Mutations in a minibinder against FtsQ

The target is the cell division protein FtsQ from Enterobacteriaceae.

Target sequence: MTQDVNIIQSQIERLPWIKQASVRKQWPDELKIHLVEYVPIARWNDQHMVDAEGNAFSVPADRTSKQNLPMLYGPEGSENEVLQGYRDMGQVLAKDKFTLKVAAMTARRSWQLTLNNDIKLNLGRGDTMKRLQRFMELYPVLQQQAQTRRQTD

Starting binder sequence: SSDEEFEALVEEVVRRNAERLKREYGVDDPSAIDVIAIVRRNVGGKEKIEVILRIGDKTVVFDGNFRRLPN

Modelled complex:
Amino acid sequence: MTQDVNIIQSQIERLPWIKQASVRKQWPDELKIHLVEYVPIARWNDQHMVDAEGNAFSVPADRTSKQNLPMLYGPEGSENEVLQGYRDMGQVLAKDKFTLKVAAMTARRSWQLTLNNDIKLNLGRGDTMKRLQRFMELYPVLQQQAQTRRQTD
Amino acid sequence: SSDEEFEALVEEVVRRNAERLKREYGVDDPSAIDVIAIVRRNVGGKEKIEVILRIGDKTVVFDGNFRRLPN
Repeated sequence: MTQDVNIIQSQIERLPWIKQASVRKQWPDELKIHLVEYVPIARWNDQHMVDAEGNAFSVPADRTSKQNLPMLYGPEGSENEVLQGYRDMGQVLAKDKFTLKVAAMTARRSWQLTLNNDIKLNLGRGDTMKRLQRFMELYPVLQQQAQTRRQTD
Repeated sequence: SSDEEFEALVEEVVRRNAERLKREYGVDDPSAIDVIAIVRRNVGGKEKIEVILRIGDKTVVFDGNFRRLPN
């Protein structure tokens, strides 16, 4: 009975979306199961999710339909690094009412972003935060130029 | 890859505009140019590309045909 409880707990904890399980025998013939699930804040490399602590986990496809989560991409094992970049760049963008749909980091630490209005930015490698800030300063000018071209074309 | 695309676009912008960059901004050495971003957006089903450079305190923008955009 005690060994069966430990086996059941181990099997539950192998489910990709379960962070922690507690399985206890309750008299006379019941099992009490307490579960803590991972809480996703982003998709990770298409087939996974990541939580706020950088834990990557899988979910069945039907569990992803309820949330419009951002998509994060990066080398395997770089979840925390990409998540930190996503947060830092997200804070800069939020000041001007932008949100990130996609944040991708390559193995060479080059960054590519997709904003909520589907603008795609390739910031390359280097001082990414400074480059993003300068883009934000230029964006109103780029927007005005695009409108002028549509009117004259 | 995206890294190679980034570097290739920047290199081509600089190569095609070398005389303008030297004449208008005093750039003899490509390493004096800071790349800010390559911007892609879809306008009316057509991809628009802007290559944004920083030279000193000036910002210079080129389009996908490597032509200078006024700013």

All structures and binding effects here are computed rather than measured, and they may be mistaken.

The R40M variant is predicted to bind far less strongly than the starting design. The binder's Arg40, in its first strand, shares a backbone hydrogen bond with the target's Lys120, whereas the methionine variant has no reliable placement on FtsQ. Methionine offers the same backbone groups, so this contact does not explain the loss.

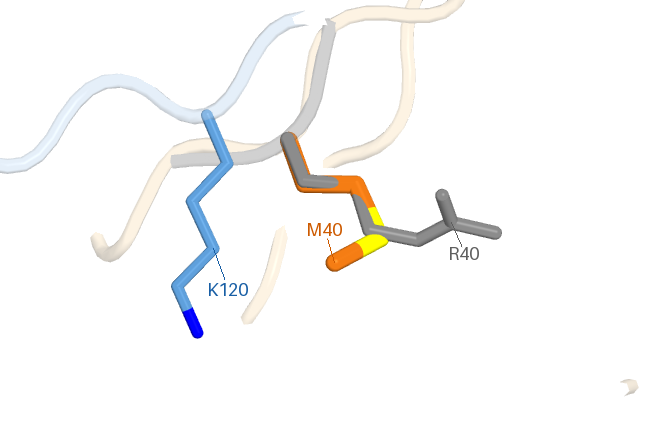
R40M beside target Lys120, with the old side chain in gray, the new one in orange and the target in blue. Dashes in these pictures mark polar contacts in a single prediction; the discussion ignores those that don't recur across predictions.

Together, S2D, A37K and R40A make the modelled binder stick far less tightly. Binder Ser2 originally grazes target Thr106, Gln112 and Asn122, and Ala37 lies lightly against target Asn122 and Leu123. With new charges at both sites and a shortened residue 40, no dependable complex emerges.

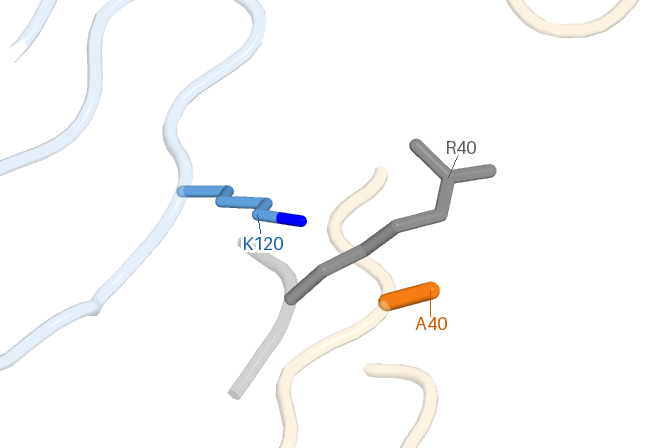
R40A near target Lys120, with the variant laid onto the earlier design's pose.

With V39T, R41E and E50K present, the binder's hold is expected to loosen greatly. Thr39 keeps valine's contact with target Phe135 but loses Leu121. Glu41 rests on target Ile119 instead of hydrogen bonding to the backbone of Leu142, and Lys50 also leaves Leu142. Poorer coverage of this hydrophobic surface is a plausible cause.

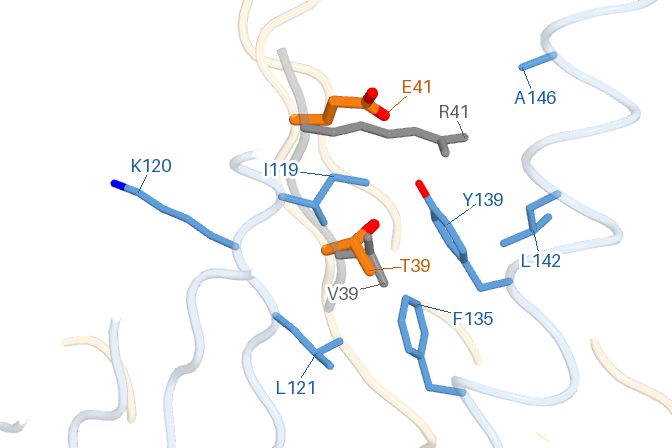
V39T and R41E among target Ile119, Leu121, Phe135 and Leu142.

In the prediction, the variant with F6E, L9E and A37K binds far less strongly than the starting design. Phe6, on the binder's helix, originally lies against target Asn122, Leu123 and Gly124, while binder Leu9 makes no lasting contact. Charging these nonpolar sites may disturb the interface or the binder's own fold, but the resulting pose is too uncertain to tell.

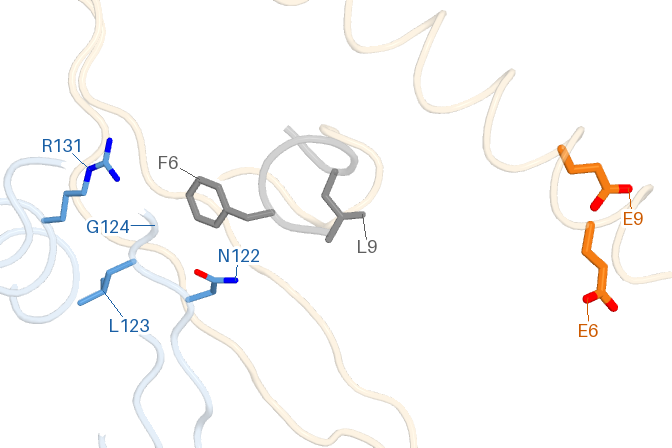
F6E and L9E, overlaid on the earlier pose, with target Asn122, Leu123, Gly124 and Arg131.

The mutations D3N, F6W and V35Q sharply weaken predicted binding. Beforehand, binder Asp3 hydrogen bonds to target Thr106 and Ser110, and binder Val35 has a backbone hydrogen bond to target Arg131. The variant cannot be placed with confidence, so the lost charge, larger ring and new polar group all remain possible causes.

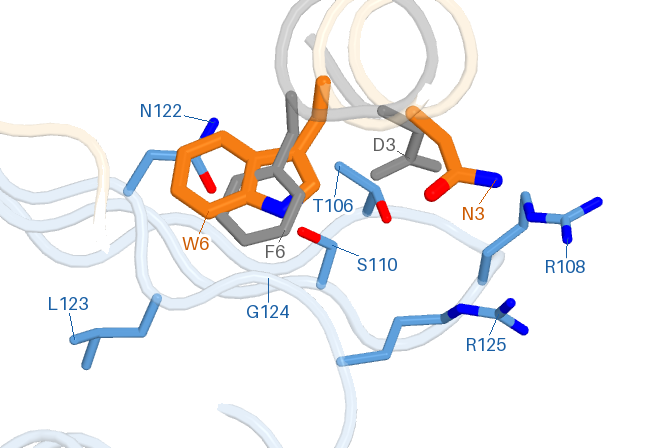
D3N and F6W, overlaid on the earlier pose, with target Thr106, Ser110, Asn122 and Gly124.

When D3E, F6Y and I38F are present, the computed hold loosens. Binder Glu3 gains a salt bridge to target Arg108 but loses the hydrogen bond to Ser110. Tyr6 keeps the contacts of phenylalanine, and Phe38 adds packing to its backbone pairing with target Asn122. These largely preserved contacts do not readily explain the decline.

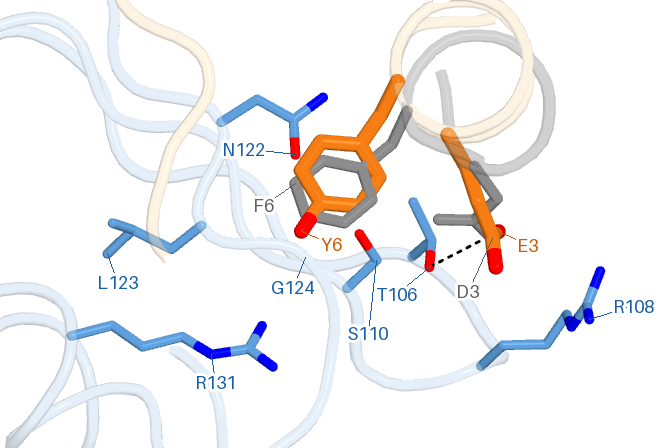
D3E and F6Y with target Thr106, Arg108, Ser110 and Asn122.

The R41W variant is predicted to bind about as strongly as the starting design, and is not carried forward. Tryptophan gives up arginine's hydrogen bond to the backbone of target Leu142 but spreads across Ile119, Tyr139, Leu142, Gln143 and Ala146. Binder Thr59 also gains a hydrogen bond to target Arg134. Nonpolar packing may therefore substitute for the polar contact at position 41.

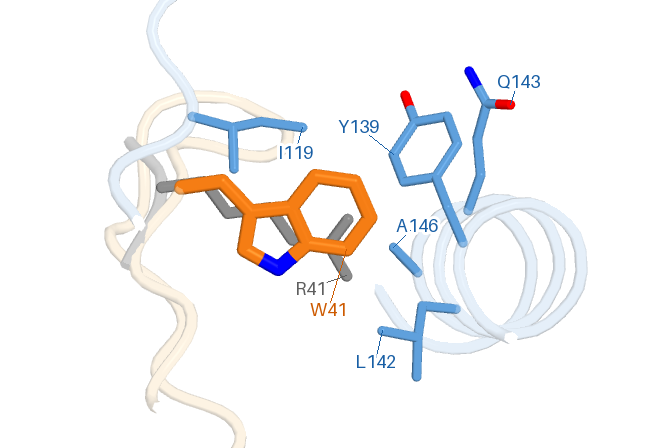
R41W among target Ile119, Tyr139, Leu142, Gln143 and Ala146.

Combining D3E, R40L and R54L makes the binder stick far less tightly in the model. Binder Arg54, in the second strand, lies against target Arg134 despite their like charges. Leucine would remove that repulsion, but any benefit is hidden in a variant that also alters positions 3 and 40 and finds no well-defined binding mode.

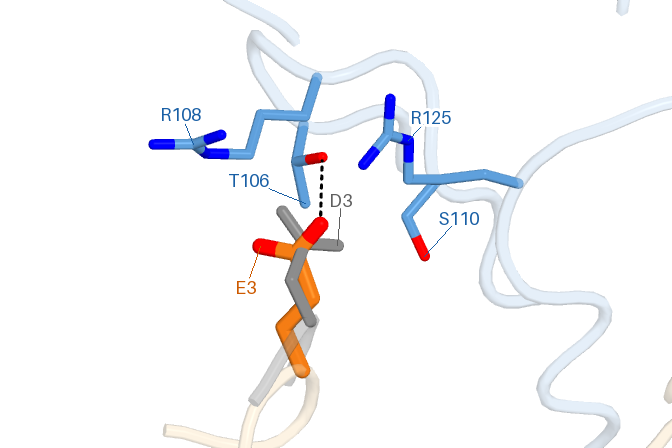
D3E with target Thr106, Arg108, Ser110 and Arg125.

With V35D, R40Q and V61I, the predicted hold becomes much looser. The binder's original residues 35 and 40 form backbone hydrogen bonds with target Arg131 and Lys120, respectively, and Val61 just brushes target Leu138 and Leu142. An aspartate near Arg131 might look complementary, yet no trustworthy pose supports that pairing.

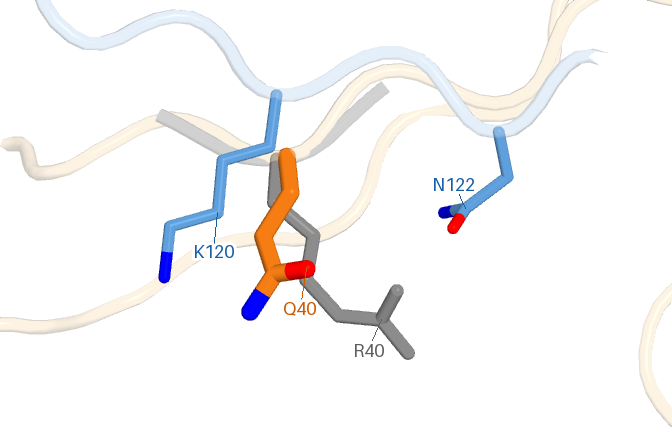
R40Q beside target Lys120 and Asn122.

The variant carrying I38L, R40E and P70K is modelled as binding far less strongly, with its position on the target unresolved. Binder Ile38 and Arg40 originally pair with the target strand at Asn122 and Lys120, and binder Pro70 makes a backbone hydrogen bond to target Gln145. An acid opposite Lys120 is apparently insufficient to sustain this combination.

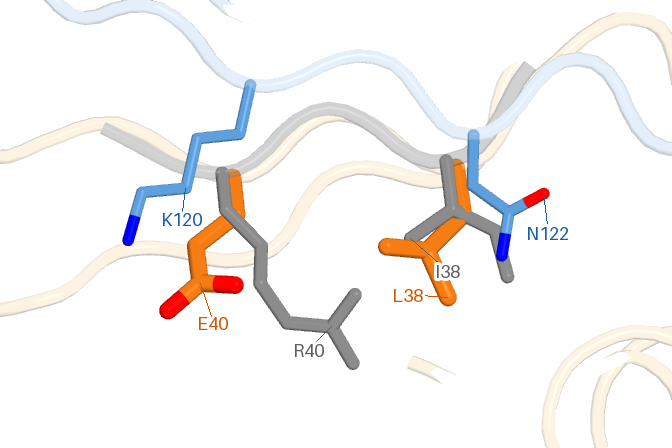
R40E and I38L beside target Lys120 and Asn122.

Taken together, F6M, D34Y and V43L leave predicted binding much as before, and the starting design stays in place. Met6 loses most of the helix packing supplied by phenylalanine, and Tyr34 forfeits the salt bridge to target Arg131. Meanwhile binder Leu43, Val39 and Val61 gain contacts with target Ala146, Leu142 and Leu138, respectively. These hydrophobic gains may offset the losses.

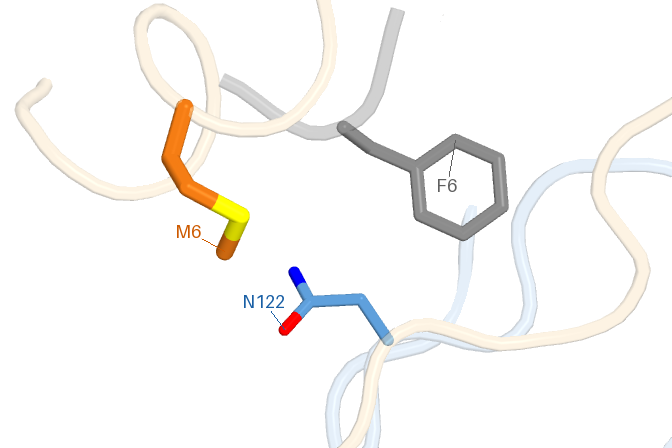
F6M near target Asn122, with the old binder laid onto the new pose.

Once R41G is present, the hold is expected to loosen greatly. Glycine removes the side chain that meets target Leu142, and no convincing complex remains. Since tryptophan is tolerated here, the likely problem is lost packing or a more flexible strand, rather than lost charge.

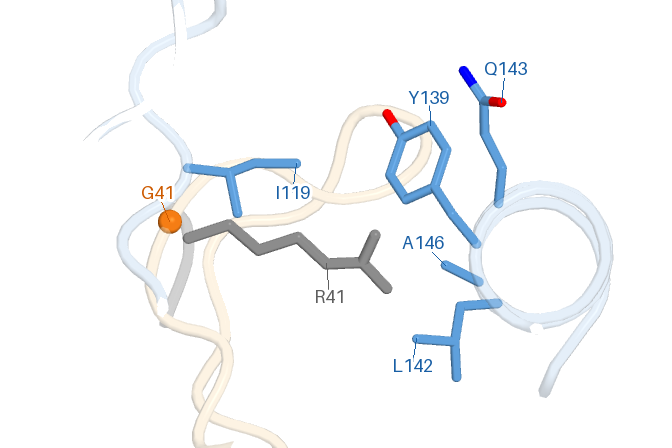
R41G with target Ile119, Tyr139, Leu142, Gln143 and Ala146.

The A37K variant is predicted to bind far less strongly than the starting design. Alanine only skims target Asn122 and Leu123, yet lysine alone leaves the binder without a credible pose. Its charge may be costly to bury near target Leu123 and Phe135, with Arg131 and Arg134 close by. This mutation could suffice to explain both earlier losses that include it.

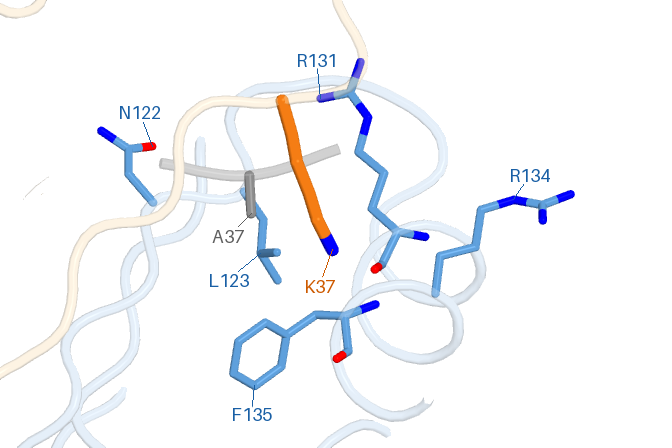
A37K, overlaid on the earlier pose, with target Leu123, Arg131, Arg134 and Phe135.

The mutations D3S, V39I and P70A leave the modelled binder sticking about as tightly, and are not retained. Ser3 hydrogen bonds to target Gln112 and Asn122 instead of Thr106 and Ser110, while Ile39 still covers target Leu121 and Phe135. Binder Leu69 takes over the backbone bond from Pro70 to target Gln145, although binder Arg41 loses its bond to Leu142. The polar contacts thus appear partly interchangeable.

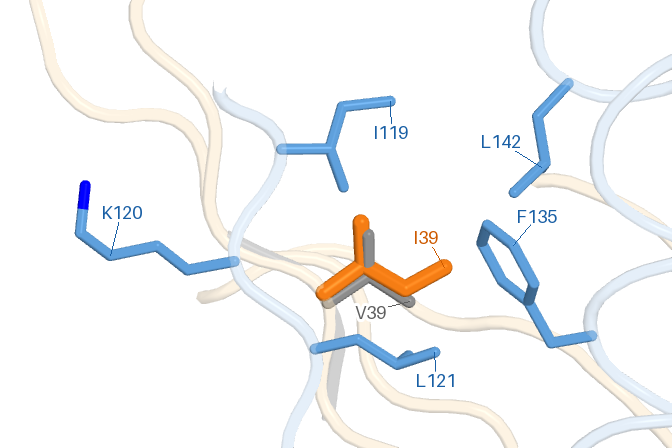
V39I among target Ile119, Leu121, Phe135 and Leu142.

Given D3E, I33F and V43P, the computed hold loosens severely and the binding geometry becomes uncertain. Of the original binder residues, only Asp3 touches the target consistently. Proline at position 43 removes a backbone hydrogen bond donor and could distort the first strand, although its effect is not isolated.

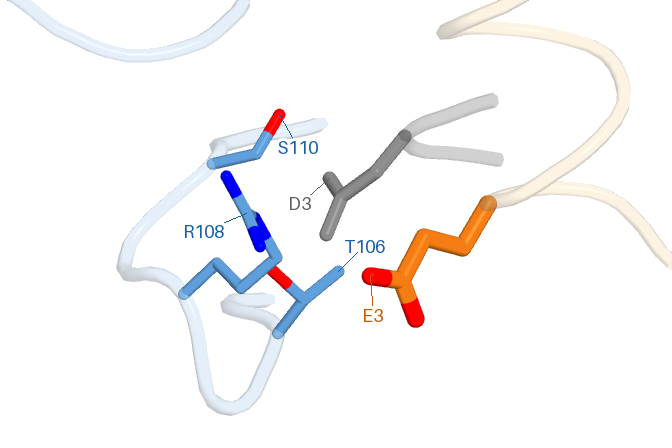
D3E, overlaid on the earlier pose, with target Thr106, Arg108 and Ser110.

The variant with D34N, R40M and I52T is expected to bind far less strongly, and it has no settled placement. It removes the charge that pairs with target Arg131 and shrinks the side chain resting on target Leu138. Because R40M causes a large predicted loss alone, the cost of the other mutations is unknown.

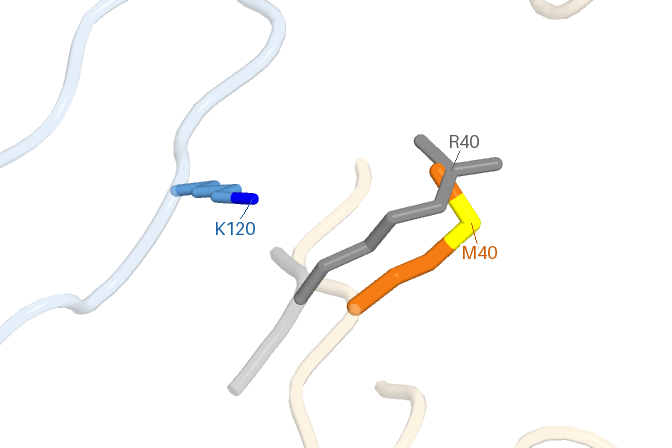
R40M, overlaid on the earlier pose, beside target Lys120.

Put simply, R41M makes the binder stick more tightly in the prediction, and this variant becomes the best design so far. Methionine exchanges arginine's contacts with target Leu142 for packing against Ala146. A flexible, uncharged chain may suit this largely nonpolar patch better than arginine or bulky tryptophan, while supplying the surface that glycine lacks.

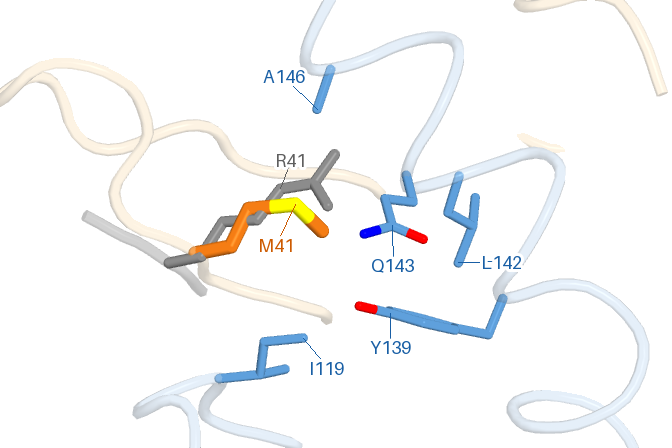
R41M among target Ile119, Tyr139, Leu142, Gln143 and Ala146.

With D63E added to the R41M design, the predicted hold loosens greatly, so the mutation is discarded. Binder Asp63 only grazes target Arg149, and the longer glutamate also brushes Arg150 and Thr152. The binder shifts: its Glu4, Glu7 and Ile38 lose contacts with target Thr106, Ser110 and Asn122, while its Asp3 and Phe6 gain packing. This rearrangement may matter, as the faint local contacts do not explain so large a loss.

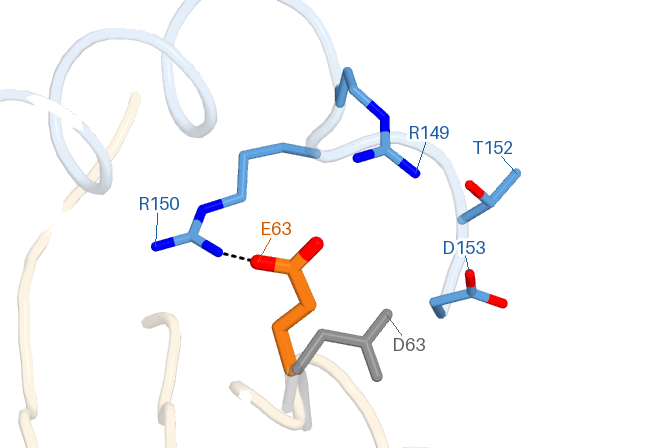
D63E near target Arg149, Arg150, Thr152 and Asp153.

The variant adding V35P, A37M and R40F to R41M is predicted to bind more strongly than the best design so far, and replaces it. Met37 settles against target Leu123, Arg134 and Phe135, apparently filling space that alanine leaves open. Phe40 keeps the backbone bond and packing with target Lys120 without arginine's like charge, and Pro35 restores a backbone bond to target Arg131 that the R41M design lacks. The pose shifts too, with binder Ser2 and Asp3 gaining hydrogen bonds to target Gln112 and Ser110 as binder Glu4, Glu7 and Ile36 give up contacts. No single mutation can be credited.

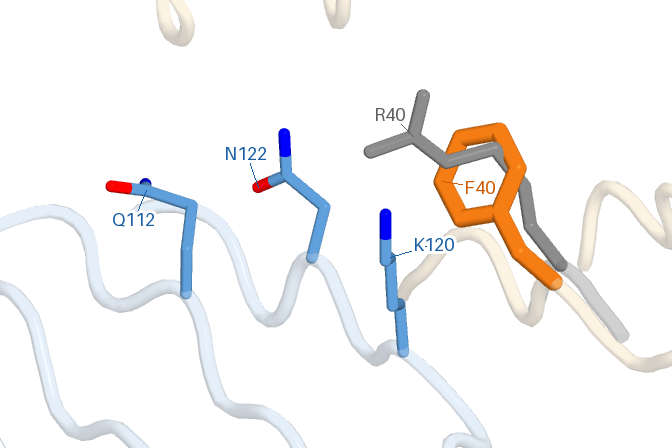
R40F with target Gln112, Lys120 and Asn122.

The best design overall carries V35P, A37M, R40F and R41M. It has a confidently modelled interface and is predicted to bind far more strongly than the starting design.

Final binder sequence: SSDEEFEALVEEVVRRNAERLKREYGVDDPSAIDPIMIVFMNVGGKEKIEVILRIGDKTVVFDGNFRRLPN

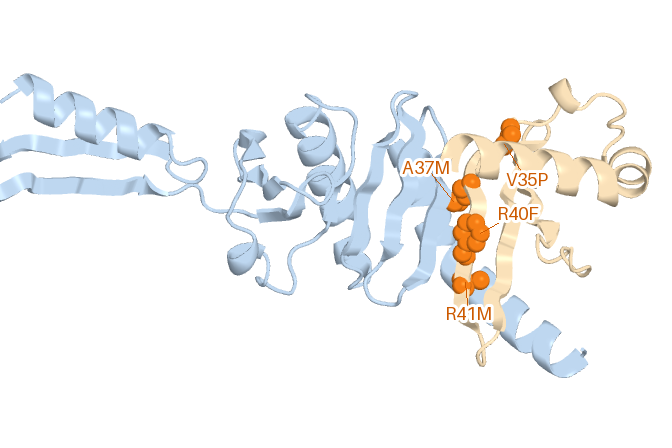
The whole final complex, with the target in pale blue, the binder in pale orange and the side chains that differ from the start as orange spheres.

The predictions favor a binder whose first strand pairs with FtsQ, joining the backbones of binder positions 38 and 40 to target Asn122 and Lys120, while positions 35 and 36 bond to target Arg131. Nonpolar side chains then cover the neighbouring hydrophobic surface: methionine at 37 on target Leu123 and Phe135, valine or isoleucine at 39 on Leu121 and Phe135, and methionine at 41, which in the final complex meets Ile119 and Leu142. Of the retained mutations, only R41M is shown to help alone. Binder Val43, Ile52 and Val61 extend this cover, and Glu50 adds a salt bridge to target Arg149. On the binder's helix, the favored arrangement has phenylalanine at 6 and small hydrogen bonding residues at 2 and 3.

The predictions disfavor lysine at 37, glycine at 41 and glutamate at 63, as well as the combination of threonine at 39, glutamate at 41 and lysine at 50. Position 40 calls for particular care, because hydrophobicity alone is not enough: methionine there causes a large predicted loss, and phenylalanine, seen only alongside Pro35, Met37 and Met41, is the sole replacement for arginine found in an improved design.